# Side-chain swaps in a minibinder against a GST C-terminal domain-containing protein

The starting design is a 69-residue minibinder that lays its first strand, the following loop and its first helix against a largely helical surface of a GST C-terminal domain-containing protein from Pseudomonadota.

Target sequence: MWKGRLTQIPELAQINKVNVLSRMEWLDKELIDREFIAGGYYTVADITAQCAFVMAKAAVDIHIPAELTNLSDWWARVSSRPTARA

Starting binder: SSSEIEFEIYFSFFGSPAFQDERKRERYVSMMRRFLRDALREEYPDVDVTVEPVEVDPEGVLFRVRLRN

Modelled complex:
Amino acid sequence: MWKGRLTQIPELAQINKVNVLSRMEWLDKELIDREFIAGGYYTVADITAQCAFVMAKAAVDIHIPAELTNLSDWWARVSSRPTARA
Amino acid sequence: SSSEIEFEIYFSFFGSPAFQDERKRERYVSMMRRFLRDALREEYPDVDVTVEPVEVDPEGVLFRVRLRN
Repeated sequence: MWKGRLTQIPELAQINKVNVLSRMEWLDKELIDREFIAGGYYTVADITAQCAFVMAKAAVDIHIPAELTNLSDWWARVSSRPTARA
Repeated sequence: SSSEIEFEIYFSFFGSPAFQDERKRERYVSMMRRFLRDALREEYPDVDVTVEPVEVDPEGVLFRVRLRN
């Protein structure tokens, strides 16, 4: 994956669906007590994750599982921002 | 104070056949560029943000992001 932001794990490019699901489960857990990936504020970490999810959906039809409720709530939250609707 | 941060972000196309089509690939890269740029500009309004795709091929895209005060 990407890494240029600050916290990112080295390239996620070798991920199959199983690995991507594992990454989503990890992120869901991290979001239990955080509104955004880096904490209480929307940052470059959220922006890059949004772009990665859009690409994964377009490229390999990956969707956030509904049972990952924290990640799903996060997705709804960041997707409602004005730049996401443009 | 004037400062500049530069970093690169790589997004894999996961070997998807959909991204073997050069026109479709360029449309998605353009969309991603605009989203990254616009979201960063909105979040950091006092910062000059540029986002450019510096390597694009069927396997992925590498963006270079510059943030300058």

The interface is mostly hydrophobic. The binder's Phe7, Phe11, Phe35, Leu36 and Leu40 cover a patch around target Val44, Ile47 and Cys51, while its Phe13, Phe14 and Phe19 gather around target Met55 and Ala59. Binder Glu43 forms a salt bridge with target Arg81. All structures and binding effects here are model predictions, and experiments might show otherwise. Each variant is built on the best design so far, called the template.

1. Glutamate 8 to lysine, serine 12 to proline, phenylalanine 19 to tyrosine and leucine 40 to phenylalanine together send predicted affinity down. In the template, binder Ser12 meets target Ala13, and binder Phe19 lies against target Met55, Ala58 and Ala59. The variant cannot be placed reliably. Proline may disturb the strand, but no swap can be singled out.

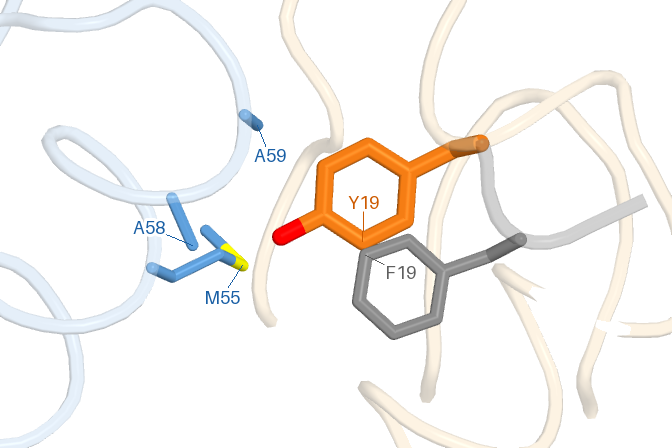
Phenylalanine 19 to tyrosine, with the old side chain gray, the new one orange, and target Met55, Ala58 and Ala59 blue. Each close-up shows one of several predicted models, with close polar atoms joined by dashes; the text goes by what most predictions agree on, which may be fewer bonds.

2. Change valine 47 to alanine and the result is a decline in predicted binding. This binder loop residue has no stable contact with the target, and the variant's placement is uncertain, so contacts do not explain the loss.

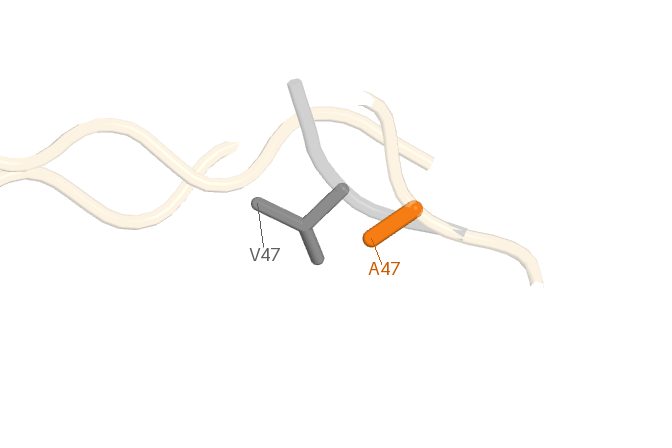
Valine 47 to alanine, with no target residue near enough to draw.

3. The aspartate 38 to proline variant is dropped, as it is predicted to bind worse. Binder Asp38 only grazes target Thr83, and no dependable pose emerges after the swap. Proline lacks a backbone amide hydrogen and probably distorts the binder's helix.

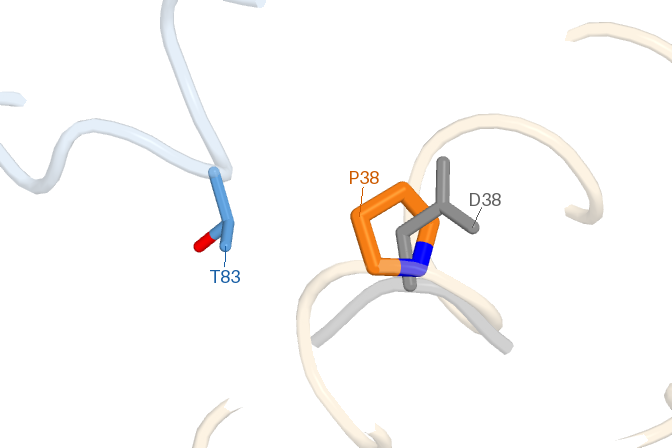
Aspartate 38 to proline, beside target Thr83.

4. Following the swaps of phenylalanine 35 to tryptophan and tyrosine 44 to phenylalanine, modelled binding is severely impaired. Binder Phe35 sits among target Ile47, Gln50, Cys51, Thr83 and Ala84, whereas binder Tyr44 hardly reaches the target. The larger indole may not fit, though the paired swaps and the lack of a trustworthy pose leave this open.

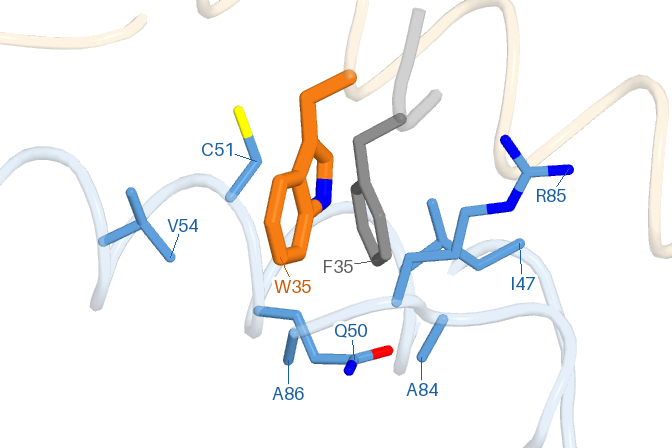
Phenylalanine 35 to tryptophan, among target residues including Ile47, Gln50, Cys51 and Ala84.

5. With serine 16 to valine and aspartate 38 to asparagine applied, binding is expected to be enhanced, and the variant becomes the template. Binder residue 16 trades a hydrogen bond to the backbone of target Ala59 for packing against target Val60, while binder Asn38 makes no lasting contact. The pose shifts, drawing binder Phe14 off target Ala56 and Val60. Valine plausibly suits this nonpolar edge, but either swap could be responsible.

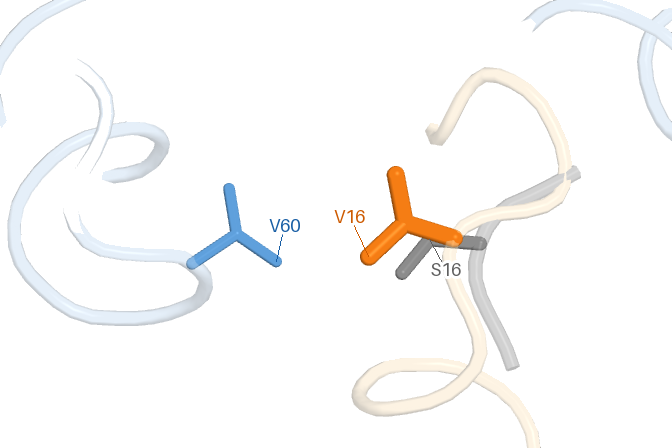
Serine 16 to valine near target Val60, with the old binder laid onto the new pose.

6. Set against the template, the tyrosine 28 to leucine variant is computed to bind better, and it is carried forward. The tyrosine rests on target Ala58 and Ala59, whereas the leucine meets target Met55, a flexible partner for an aliphatic side chain. The binder shifts again, bringing its Ile5 onto target Trp2 and Leu6 and its Phe7 onto that same leucine. The gain may owe as much to this reseating as to local fit.

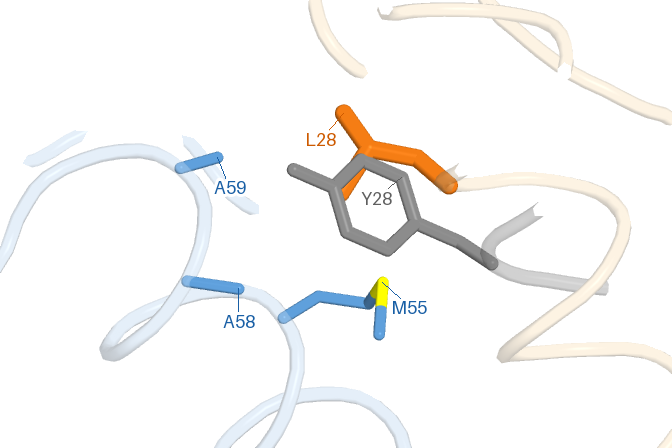
Tyrosine 28 to leucine, with target Met55, Ala58 and Ala59.

7. Isoleucine 5 to glutamate leaves predicted affinity about flat, so the template stands. Both side chains lie against target Trp2 and Leu6, suggesting that glutamate's methylene groups supply enough nonpolar surface.

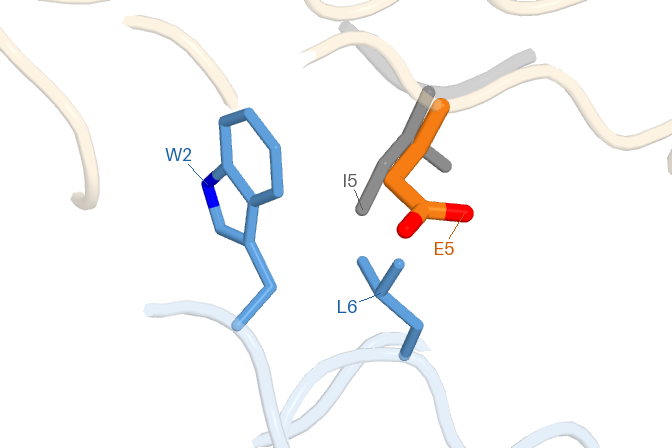
Isoleucine 5 to glutamate, with target Trp2 and Leu6.

8. Introduce valine 16 to serine, methionine 31 to threonine, leucine 36 to valine and glutamate 43 to phenylalanine, and predicted binding declines steeply. The first three shrink side chains that cover target Val60, Met55 and Cys51, respectively, and the fourth removes the charge paired with target Arg81. No reliable pose remains, and the loss cannot be apportioned.

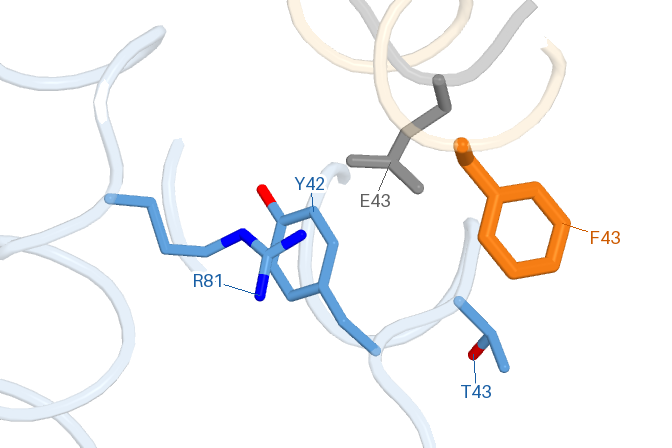
Glutamate 43 to phenylalanine, with target Tyr42, Thr43 and Arg81.

9. The variant with leucine 36 to methionine and leucine 40 to isoleucine is discarded, with far worse predicted binding. Binder Met36 keeps target Cys51 and adds target Ile47, which binder residue 40 now scarcely reaches. The template's hydrogen bond from the backbone of binder Glu8 to target Gln8 also disappears. Both swaps preserve hydrophobicity, so shape seems to matter here.

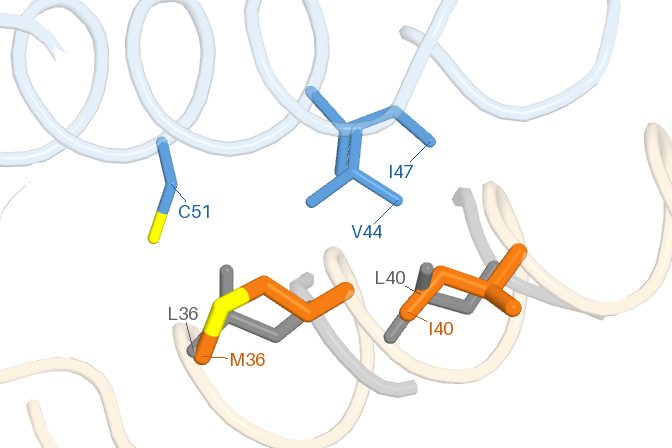
Leucine 36 to methionine and leucine 40 to isoleucine, with target Val44, Ile47 and Cys51.

10. Following tyrosine 44 to phenylalanine, the modelled complex shows essentially unchanged binding, and the swap is not adopted. The ring retains target Trp2 and Arg5 and adds Leu6. The hydroxyl appears dispensable, which points toward the tryptophan in variant 4, although the template has since changed.

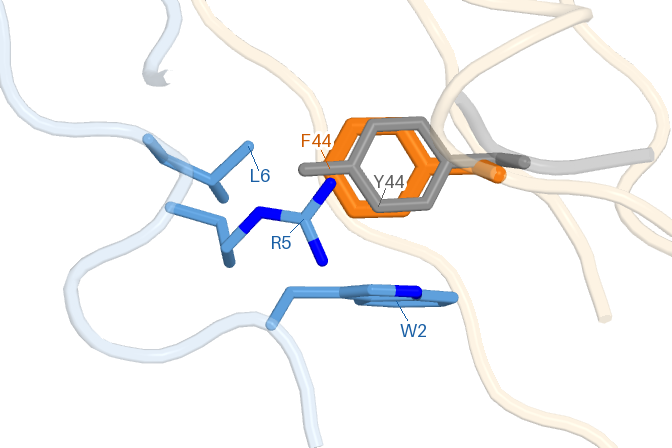
Tyrosine 44 to phenylalanine, with target Trp2, Arg5 and Leu6.

11. With alanine 18 to leucine applied, expected binding is greatly reduced. The alanine merely brushes target Ala59, whereas leucine engages target Met55, Ala56 and Val60. The binder moves, and its Ile5 and Phe7 both leave target Leu6. Extra bulk in the loop apparently comes at the strand's expense.

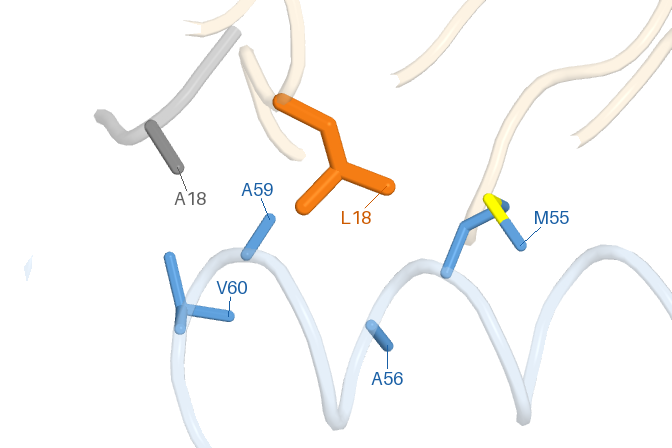
Alanine 18 to leucine near target Met55, Ala56, Ala59 and Val60, with the old binder laid onto the new pose.

12. The alanine 18 to valine variant is compared with the template, and its predicted binding is far inferior. Valine presses on target Ala59, but the pose shifts and the binder loses contacts with target Leu6, Gln8 and Ala13. Both substitutions at this position suggest that it needs a small residue.

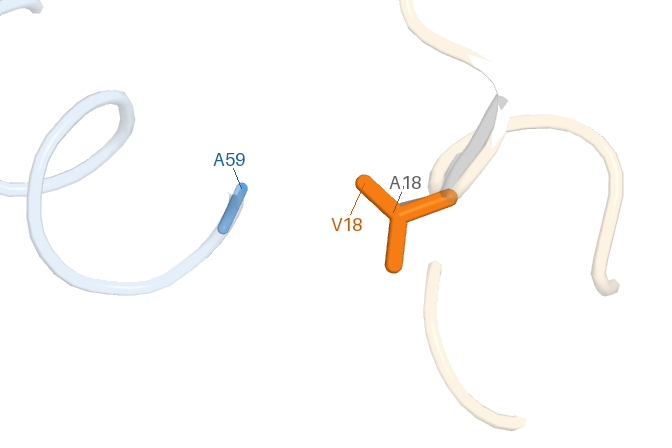
Alanine 18 to valine near target Ala59, with the old binder laid onto the new pose.

13. Serine 3 to histidine with valine 47 to alanine registers as roughly flat in computed affinity, leaving the template in place. Binder Ser3 skims target Trp2 and binder Val47 now rests on it, but neither replacement holds a steady contact. These contacts seem expendable, and they do not explain why the alanine is costly in variant 2.

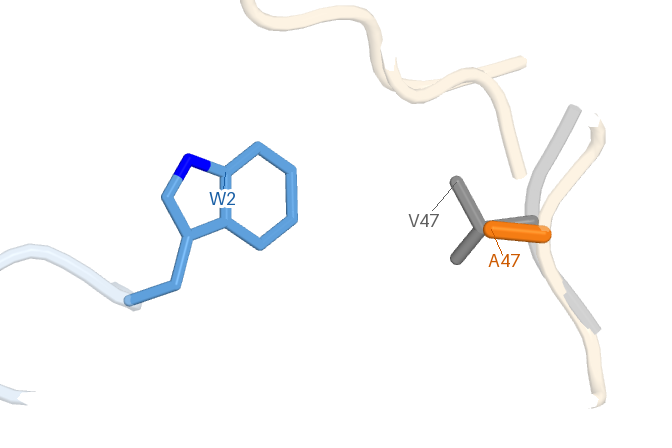
Valine 47 to alanine, beside target Trp2.

14. Change leucine 67 to tryptophan and predicted binding declines. This residue, on the binder's third strand, leaves target Trp2 for target Val44, and binder Glu8 loses its backbone bond to target Gln8. The bulky ring may unsettle the first strand's fit.

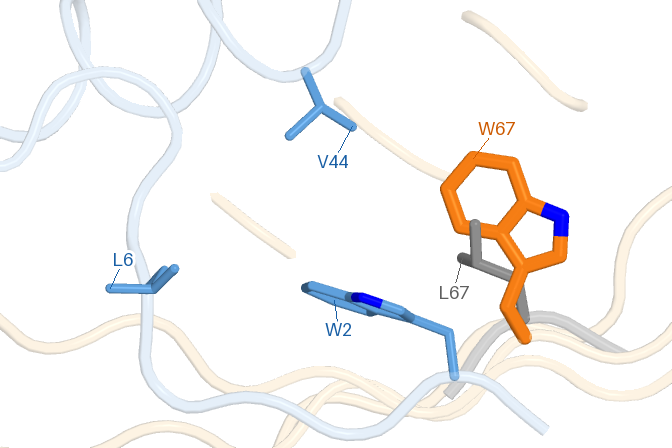
Leucine 67 to tryptophan, with target Trp2, Leu6 and Val44.

15. The valine 16 to glutamine variant is rejected, being predicted to bind far worse. Valine touches target Asn16 and Val60, while glutamine keeps only the latter. Backbone hydrogen bonds from binder Glu8 and Ser12 to target Gln8 and Ala13 also go. A compact nonpolar residue probably seats the loop and adjoining strand better.

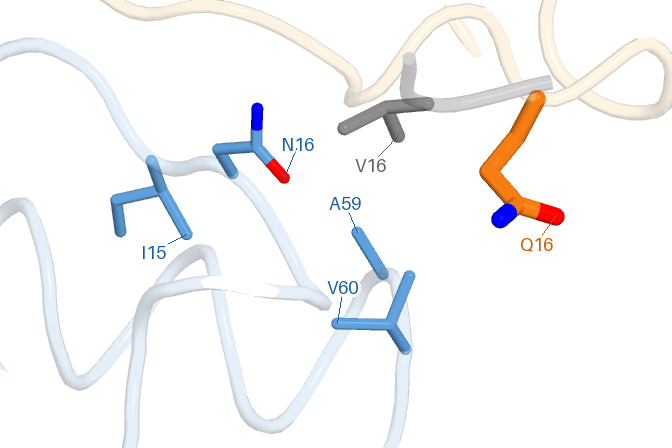
Valine 16 to glutamine, with target Ile15, Asn16, Ala59 and Val60.

16. Following leucine 40 to glycine, the complex shows impaired binding in the model. The leucine's contact with target Ile47 vanishes, although binder Phe35 now reaches that residue. Lost packing and glycine's low helix propensity are both plausible causes.

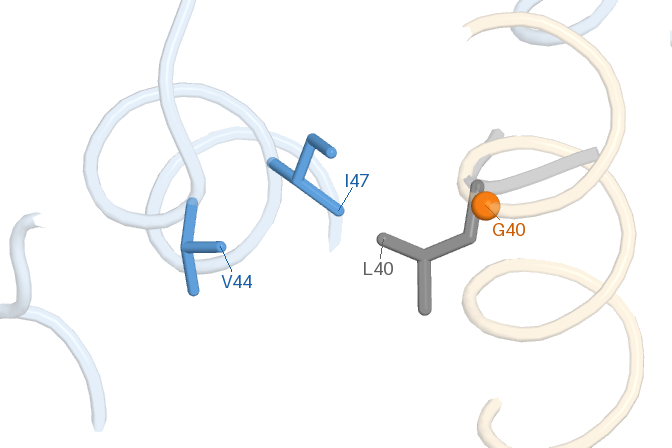
Leucine 40 to glycine, with target Val44 and Ile47.

17. With serine 3 to histidine, isoleucine 5 to glutamate, phenylalanine 14 to lysine and tyrosine 44 to phenylalanine applied, predicted binding is enhanced, giving a new template. Binder His3, Glu5 and Phe44 all lie against target Trp2, and binder Phe44 and Leu67 gain target Leu6. Binder Lys14 only brushes target Asn16, giving up the phenylalanine's backbone hydrogen bond, while binder Val16 gains target Ile15. Lysine is the only swap absent from the earlier neutral variants, but its effect cannot be separated from that of the combination.

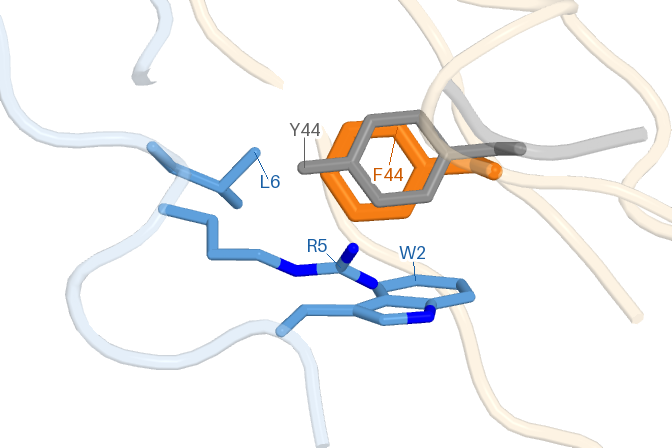
Tyrosine 44 to phenylalanine, beside target Trp2, Arg5 and Leu6.

18. Set against this template, the serine 12 to asparagine variant is about indistinguishable in predicted binding and is not retained. Asparagine preserves the backbone pairing with target Ala13 and Ile15 and adds a hydrogen bond to target Gln14. That bond may merely replace one with water.

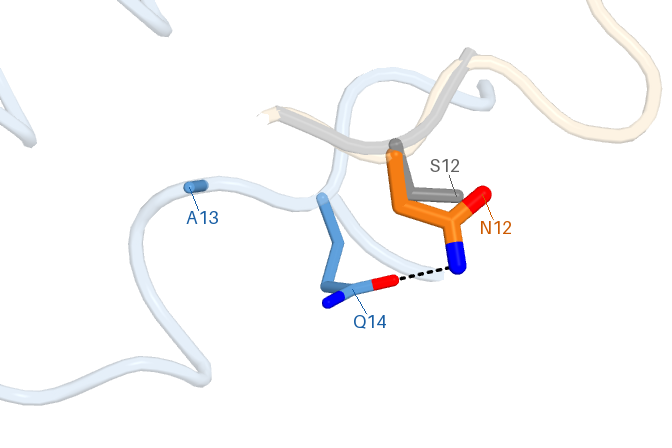
Serine 12 to asparagine, with target Ala13 and Gln14.

19. Phenylalanine 13 to glutamine sends predicted affinity sharply down. The ring spans target Ile15 and Met55, whereas glutamine holds only the methionine, and the binder's strand loses backbone bonds to target Gln8 and Ile15. A polar amide is probably a poor substitute between two hydrophobic side chains.

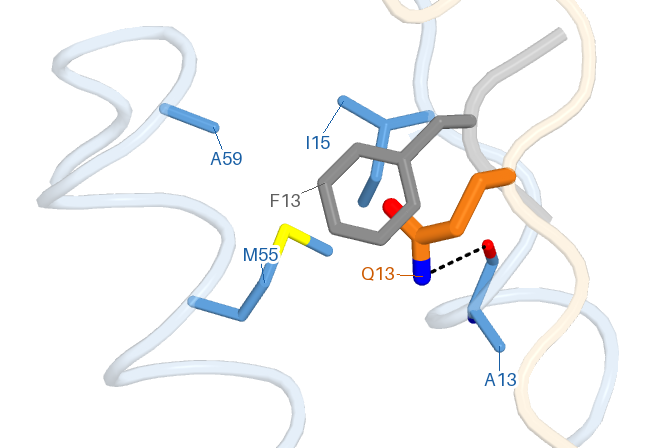
Phenylalanine 13 to glutamine, with target Ala13, Ile15, Met55 and Ala59.

The best design overall is variant 17, which carries His3, Glu5, Lys14, Val16, Leu28, Asn38 and Phe44. Its interface is modelled with confidence, and it is predicted to bind far better than the starting design.

Final binder: SSHEEEFEIYFSFKGVPAFQDERKRERLVSMMRRFLRNALREEFPDVDVTVEPVEVDPEGVLFRVRLRN

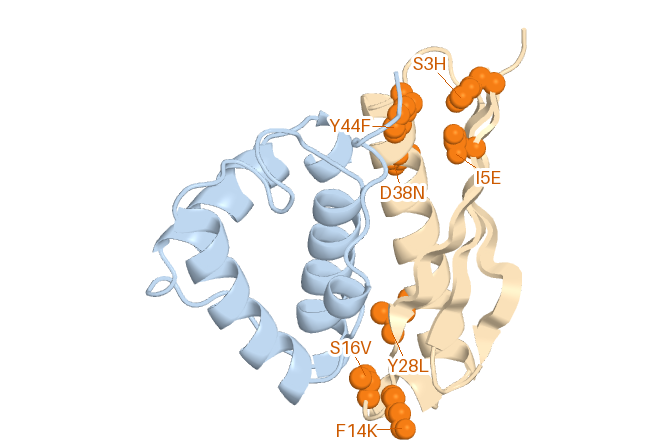
The final complex, with the target pale blue, the binder pale orange and the side chains that differ from the start as orange spheres.

Against this target, the predictions favor closely fitted hydrophobic packing beside a strand held by backbone hydrogen bonds. Target Met55 is covered by the binder's aromatic Phe13 and aliphatic Leu28, with a compact nonpolar residue at binder position 16 and a small one at 18 nearby. Target Ile47 and Cys51 are best served, among the variants tried, by binder Phe35, Leu36 and Leu40, and the acidic binder Glu43 remains paired with target Arg81. Around target Trp2 and Leu6, binder position 5 accepts isoleucine or glutamate, and position 44 tyrosine or phenylalanine.

The predictions also favor preserving the backbone bonds of binder residues 8 and 12 to target Gln8, Ala13 and Ile15, whose loss repeatedly accompanies weaker modelled binding. In the binder, they disfavor glutamine at 13 or 16, added bulk at 18 or 67 and probably 35, and helix breakers such as proline at 38 or glycine at 40. New local contacts appear to be worth little if the strand is displaced to make them.